# Shaping a nanobody to fit a maleylpyruvate isomerase domain

An aspartate sits on an exposed loop of this target, just along the chain from a proline, a tyrosine and a leucine, with helices and short strands nearby. The target is a mycothiol-dependent maleylpyruvate isomerase metal-binding domain-containing protein from Chloroflexota, and the binder is a nanobody. All structures and binding outcomes here are computed, and none is measured.

Target sequence: MSDRNELIERLESTVDSGLGYFLGPGRSSDVKIGDWGVWEVLCHMVYWHQATVSGVEAVAAGAGPYLIDGETDEVNDRFIASMAGRSSDELAEEIRGLQSKLSSAVRQMSDPAATVFIRQSGASASALDRVEQITRHWQSHVDELASAG

Starting nanobody: EVQLVESGGGLVQPGGSLRLSCAASGRISSTANKGWYRQAPGKGRELVAGISGRGGNTGYADSVKGRFTISRDNAKNTLYLQMNSLRPEDTAVYYCAFWEQNYYNPPRPYTWYWGQGTLVTVSS

Modelled complex:
Amino acid sequence: MSDRNELIERLESTVDSGLGYFLGPGRSSDVKIGDWGVWEVLCHMVYWHQATVSGVEAVAAGAGPYLIDGETDEVNDRFIASMAGRSSDELAEEIRGLQSKLSSAVRQMSDPAATVFIRQSGASASALDRVEQITRHWQSHVDELASAG
Amino acid sequence: EVQLVESGGGLVQPGGSLRLSCAASGRISSTANKGWYRQAPGKGRELVAGISGRGGNTGYADSVKGRFTISRDNAKNTLYLQMNSLRPEDTAVYYCAFWEQNYYNPPRPYTWYWGQGTLVTVSS
């Protein structure tokens, strides 16, 4: 179906372009969004990919979706803390690996409309919903960081 | 070894209520998600409700929001589904499930458990 493949390719292009920022001008930027600098935002991008891959792969294997467990801000802070000591290059390589897994898993899903993710609010998202959400998330954060600098 | 046993299914009139229980035996991670799925004849399994491990965040399929409530009793290792205002389209075999979600890189193998199912029939 052209929409599944088109959505995945749009995300892949967006991630590649966004990593260009983080590995280029973002390296020397001291911009902050709230308490987060550029490195923390990149860690947060890893989390969105990792959580989504986890949900998609689990559902494809016959298990359940990824559920946010606890308060969103606390989950974000714990994840960022768990990335301590990793360079932007290491985080970028992590994201590339996760993007490859996500693209493959979504292309192979028999039911890409199945729920793979549930937010703290209880809002559910399909694999295709998550692909679109992650795409907008990358665009929004990169635009925000680049415009503030 | 983890075993999940559902109970509480049966025949009920439209508008009625049922309470499903899922008793778990064996060791289950405190971070495991818990949920109820259902499968109507000729359809795939669909998530009805889920509850996260530590935080207890809940989510529901749109078709059951406001009518069904998932809850748990960690001391009894039991999961519940309170089903109110039942409709004929809720007729299905209901399964409880426990599953871990992968936080690590490289990912750990996914671990999940399913019960045998309990039939709910809502007569029309």

Residues are numbered sequentially along each chain, without an antibody numbering scheme. Each candidate is compared with the parent sequence, the best design up to that point.

1. What does Tyr103→Leu do in the nanobody's CDR3 loop? It is expected to enhance affinity. The tyrosine rests only against the target's Tyr66, whereas leucine also reaches Tyr47, Ala51 and Phe79. A compact, branched side chain probably settles into this hydrophobic patch more easily than a ring does. Leu103 joins the parent sequence.

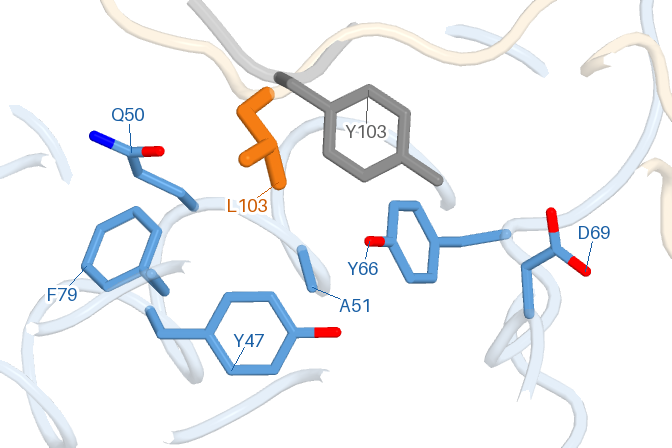
Tyr103→Leu near the target's Tyr47, Ala51, Tyr66 and Phe79, with the old side chain gray, the new one orange and target residues blue. Throughout, dashed lines are the polar contacts of just the one model drawn; the text counts only contacts that most of the models share.

2. How does Gly53→Tyr fare in CDR2? Predicted affinity holds level. Glycine hardly meets the target's Asp69, while tyrosine lies against it and hydrogen-bonds to it through the backbone. However, the binder's Leu103 loses contact with the target's Tyr47 and Phe79, which may cancel any benefit. The parent sequence keeps Gly53.

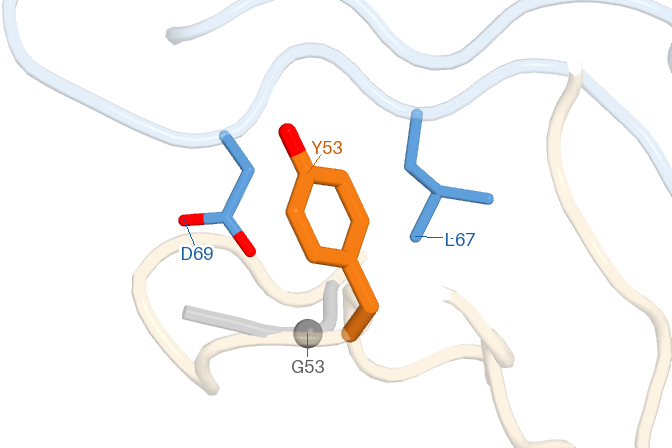
Gly53→Tyr beside the target's Leu67 and Asp69.

3. What follows from Ser52→Thr, next door? The result is a large predicted loss. Both residues touch the target's Leu67 and Asp69 and hydrogen-bond to Asp69, so local contacts do not explain it. Farther away, the binder's Trp99 and Tyr110 lose hydrogen bonds to the target's Gly64 and Glu57, respectively. The extra methyl group may nudge the whole nanobody out of position. Ser52 stays.

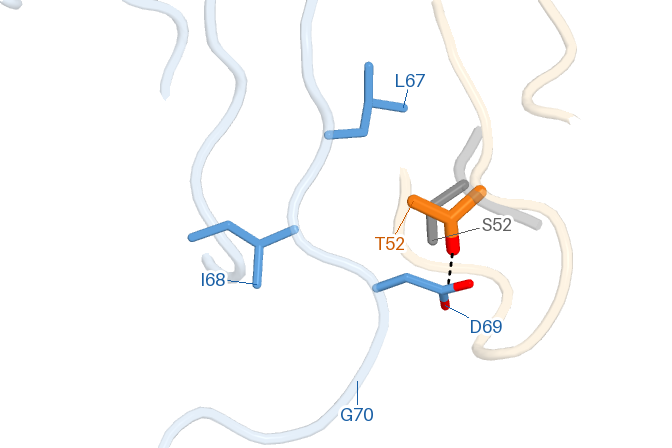
Ser52→Thr with the target's Leu67, Ile68, Asp69 and Gly70.

4. What about Asn57→Leu, also in CDR2? Predicted affinity falls sharply. Asparagine hydrogen-bonds to the target's backbone at Ile68 and Gly70 and leans on Gln120. Leucine is similar in size and touches Gly70 and Gln120, but its side chain cannot form hydrogen bonds. It probably covers polar backbone groups without giving them a partner, and the candidate is dropped.

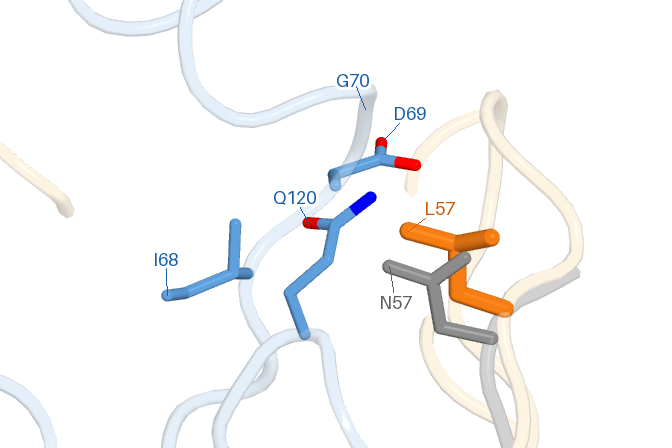
Asn57→Leu near the target's Ile68, Gly70 and Gln120.

5. How does Trp112→Ala play out in CDR3? The predicted effect is positive. Tryptophan spreads across the target's Ala61, Gly62 and Ala63, while alanine touches only Ala63. Other binder residues take up the space, with Trp99 now meeting Ala63 and Tyr110 meeting Ala61. Removing the bulky ring may let CDR3 sit more comfortably against this turn. Ala112 is carried forward alongside Leu103.

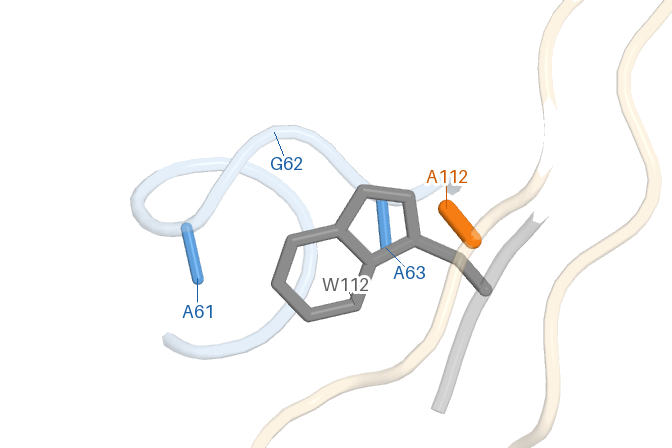
Trp112→Ala beside the target's Ala61, Gly62 and Ala63.

6. What happens with Trp99→Tyr, at the start of CDR3? This substitution is expected to reduce affinity. Tryptophan covers the target's Ala63, Gly64 and Pro65 and hydrogen-bonds to the backbone of Gly64 and Pro65. Tyrosine covers the same stretch but loses the Gly64 bond, and the binder's Asn102 gives up its backbone bond to the target's Ser54. The indole's shape and NH group seem better matched to this loop, and Trp99 remains.

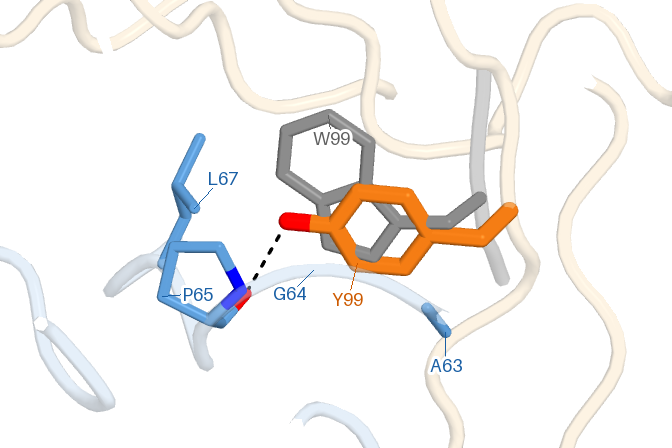
Trp99→Tyr against the target's Ala63, Gly64 and Pro65.

7. Where does Ile51→Pro, in CDR2, lead? It brings a large predicted loss, and the complex cannot be modelled with confidence. Isoleucine only grazes the target's Leu67, so lost contact is an unlikely cause. Proline restricts the backbone and lacks an amide hydrogen, which could distort the strand leading into the binder's Ser52. The parent sequence is unchanged.

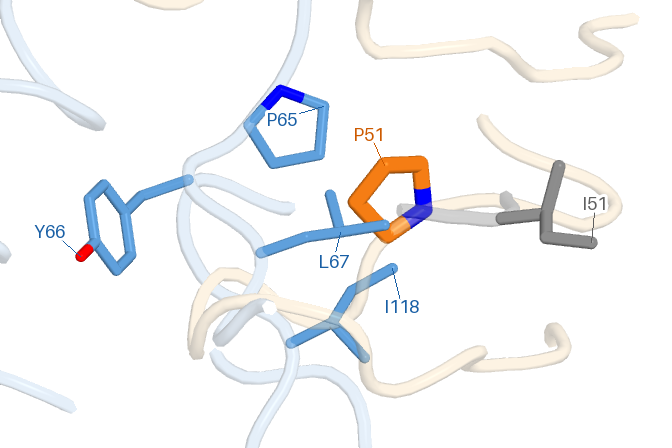
Ile51→Pro, laid onto the earlier design's pose, near the target's Pro65, Tyr66, Leu67 and Ile118.

8. What is the effect of Trp99→Leu? Predicted affinity drops steeply. No reliable binding arrangement emerges, so leucine's contacts are uncertain. It has neither tryptophan's flat face to lay over the target's Gly64 and Pro65 nor a side-chain hydrogen-bond donor. Tyrosine has both and gives a smaller predicted loss, suggesting that these features matter here. The parent sequence retains Trp99.

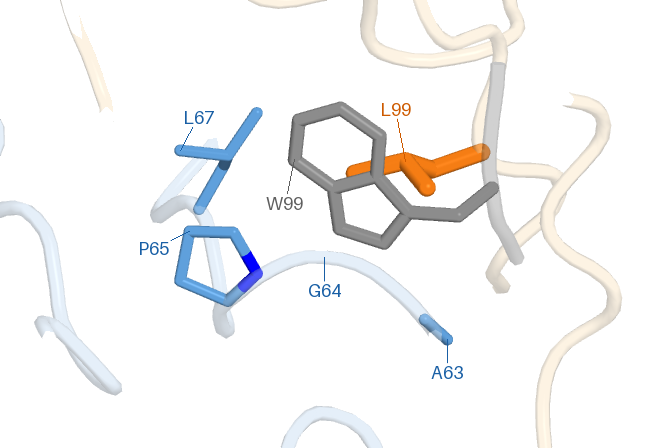
Trp99→Leu with the target's Ala63, Gly64, Pro65 and Leu67.

9. How does Gly56→Ser affect binding through CDR2? Predicted affinity rises. Glycine only brushes the target's Asp69, whereas serine hydrogen-bonds to it and to the backbone of Gly70. The surrounding bonds shift too: the binder's Gly53 replaces Gly55 as a backbone partner of Asp69, and its Arg54 forms a salt bridge with the target's Glu74. A small hydroxyl appears well suited to this acidic spot. Ser56 enters the parent sequence, with Leu103 and Ala112.

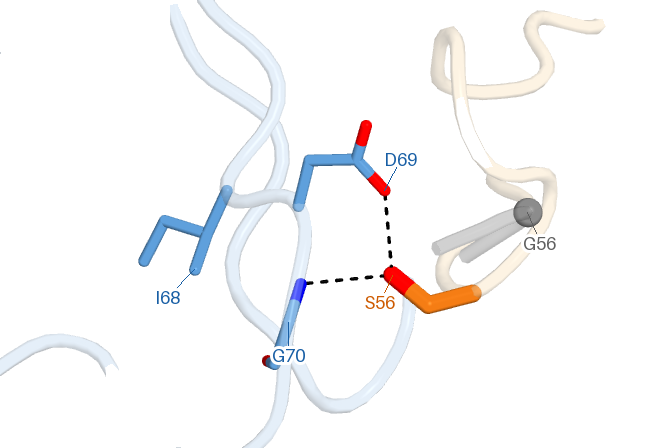
Gly56→Ser beside the target's Ile68, Asp69 and Gly70.

10. What does Asn57→Ser do? Predicted affinity is essentially unchanged. In the current parent sequence, asparagine hydrogen-bonds to the target's backbone at Ile68, Ile118 and Arg119. Serine keeps the Ile68 and Arg119 bonds and exchanges Ile118 for Gln120. Taken with the leucine candidate, this suggests that hydrogen bonding matters more here than exact size. Asn57 is kept.

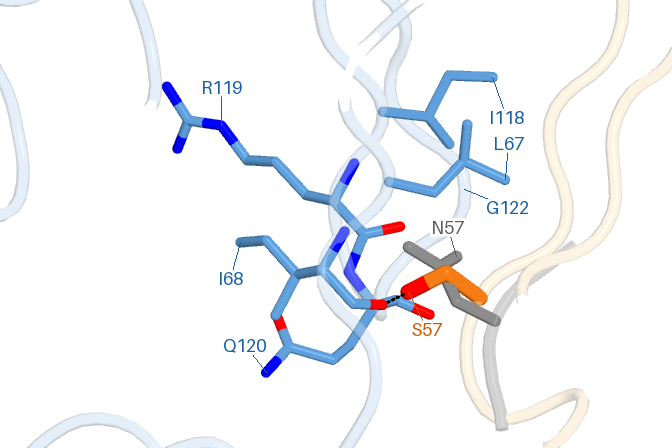
Asn57→Ser among the target's Ile68, Ile118, Arg119 and Gln120.

11. How does Arg108→Lys fare in CDR3? The predicted effect is neutral. Arginine makes a salt bridge with the target's Glu57 but also lies near its positively charged Lys101. Lysine makes no lasting contact with the target. The attraction and repulsion may roughly cancel, so that giving up both costs little. Arg108 stays in place.

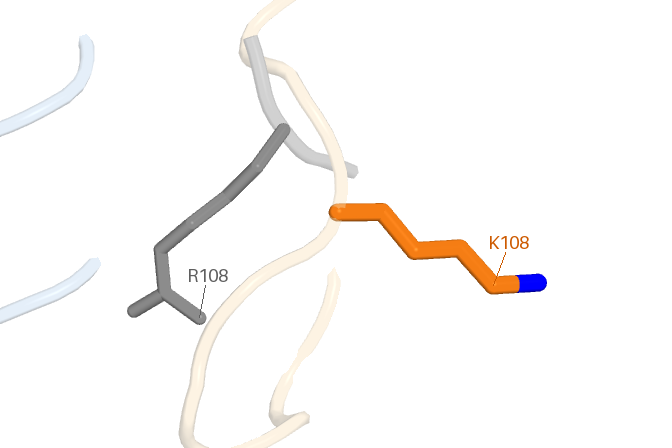
Arg108→Lys, with the old binder laid onto the new pose and no target residue close enough to draw.

12. What comes of Gly53→Asn in CDR2? There is no clear predicted gain or loss. Glycine and asparagine both hydrogen-bond to the target's Asp69 through their backbone, and the new side chain adds no contact of its own. As with tyrosine earlier, side-chain identity seems to count for little here. The parent sequence continues with glycine.

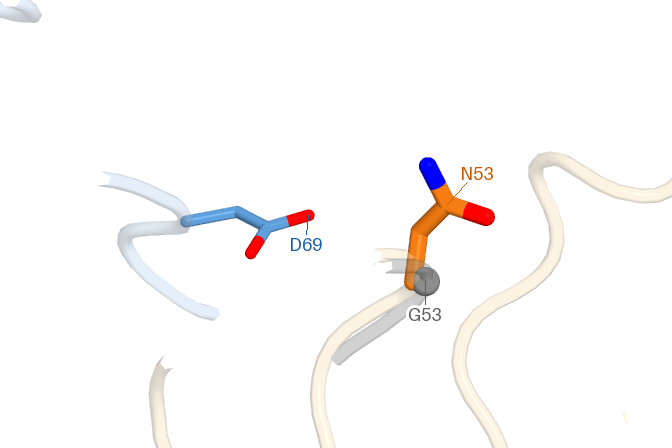
Gly53→Asn next to the target's Asp69.

13. And Arg54→Thr, one position along? Predicted affinity stays about the same. Threonine preserves the packing and backbone hydrogen bond with the target's Asp69, and its side chain also bonds to that residue. Arginine's salt bridge with the target's Glu74 disappears, but so does its unfavorable closeness to the target's Arg78. These changes plausibly balance, and Arg54 is retained.

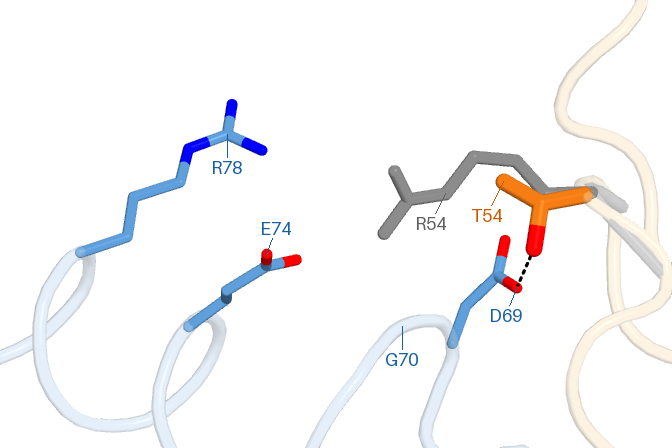
Arg54→Thr near the target's Asp69, Glu74 and Arg78.

14. What does Leu103→Phe do in CDR3? The predicted effect is strongly negative. Leucine nestles among the target's Tyr47, Gln50, Ala51, Tyr66 and Phe79, while phenylalanine only skims Gln50. The binder's Arg54 also loses its salt bridge, and its Tyr110 no longer hydrogen-bonds to the target's Glu57. Like the original tyrosine, phenylalanine seems too broad or rigid to enter the patch. Leu103 remains.

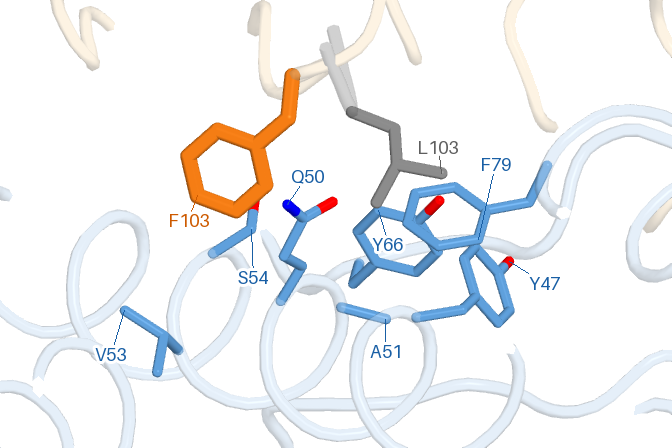
Leu103→Phe near the target's Tyr47, Gln50, Ala51, Tyr66 and Phe79.

15. How does Arg108→Tyr turn out? It is expected to leave affinity much as it was. Tyrosine has no persistent contact with the target, so both the attraction to the target's Glu57 and the repulsion from its Lys101 vanish. Together with the lysine candidate, this suggests that the position contributes little overall. The parent sequence stands.

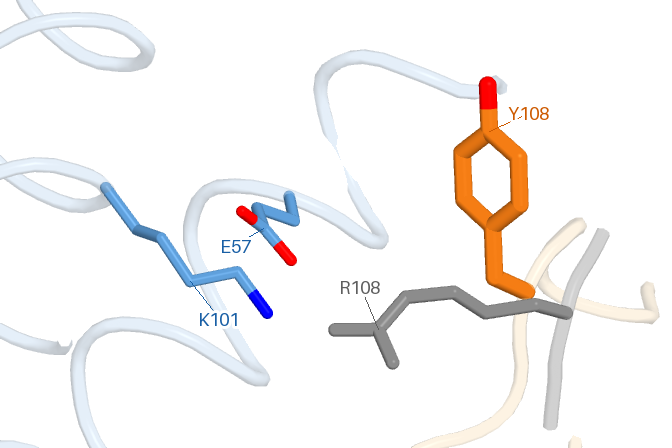
Arg108→Tyr with the target's Glu57 and Lys101.

The best design overall carries Gly56→Ser + Tyr103→Leu + Trp112→Ala. Its interface is modelled with confidence, and it shows a large predicted gain in affinity over the starting nanobody.

Final nanobody: EVQLVESGGGLVQPGGSLRLSCAASGRISSTANKGWYRQAPGKGRELVAGISGRGSNTGYADSVKGRFTISRDNAKNTLYLQMNSLRPEDTAVYYCAFWEQNLYNPPRPYTAYWGQGTLVTVSS

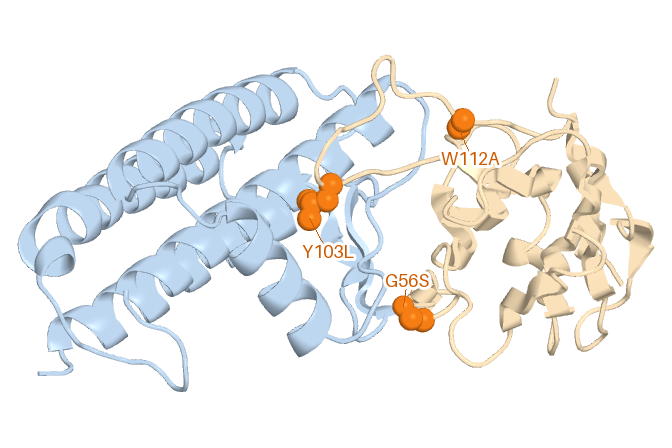
The whole final complex, with the target pale blue, the binder pale orange and the side chains that differ from the start shown as orange spheres.

So what does this target want from a binder? Around its Asp69 and the neighboring backbone, the predictions favor small polar side chains: serine at binder positions 52 and 56, and asparagine or serine at 57. They favor tryptophan at binder position 99, lying over the target's Gly64 and Pro65, and leucine at 103, tucked among its Tyr47, Ala51, Tyr66 and Phe79. Beside the target's Ala63, alanine at binder position 112 is preferred to tryptophan.

Binder positions 53, 54 and 108 tolerate the alternatives tried, and salt bridges with a like charge nearby bring no clear predicted benefit. The predictions argue against proline at 51, threonine at 52, leucine at 57, tyrosine or leucine at 99, and an aromatic ring at 103.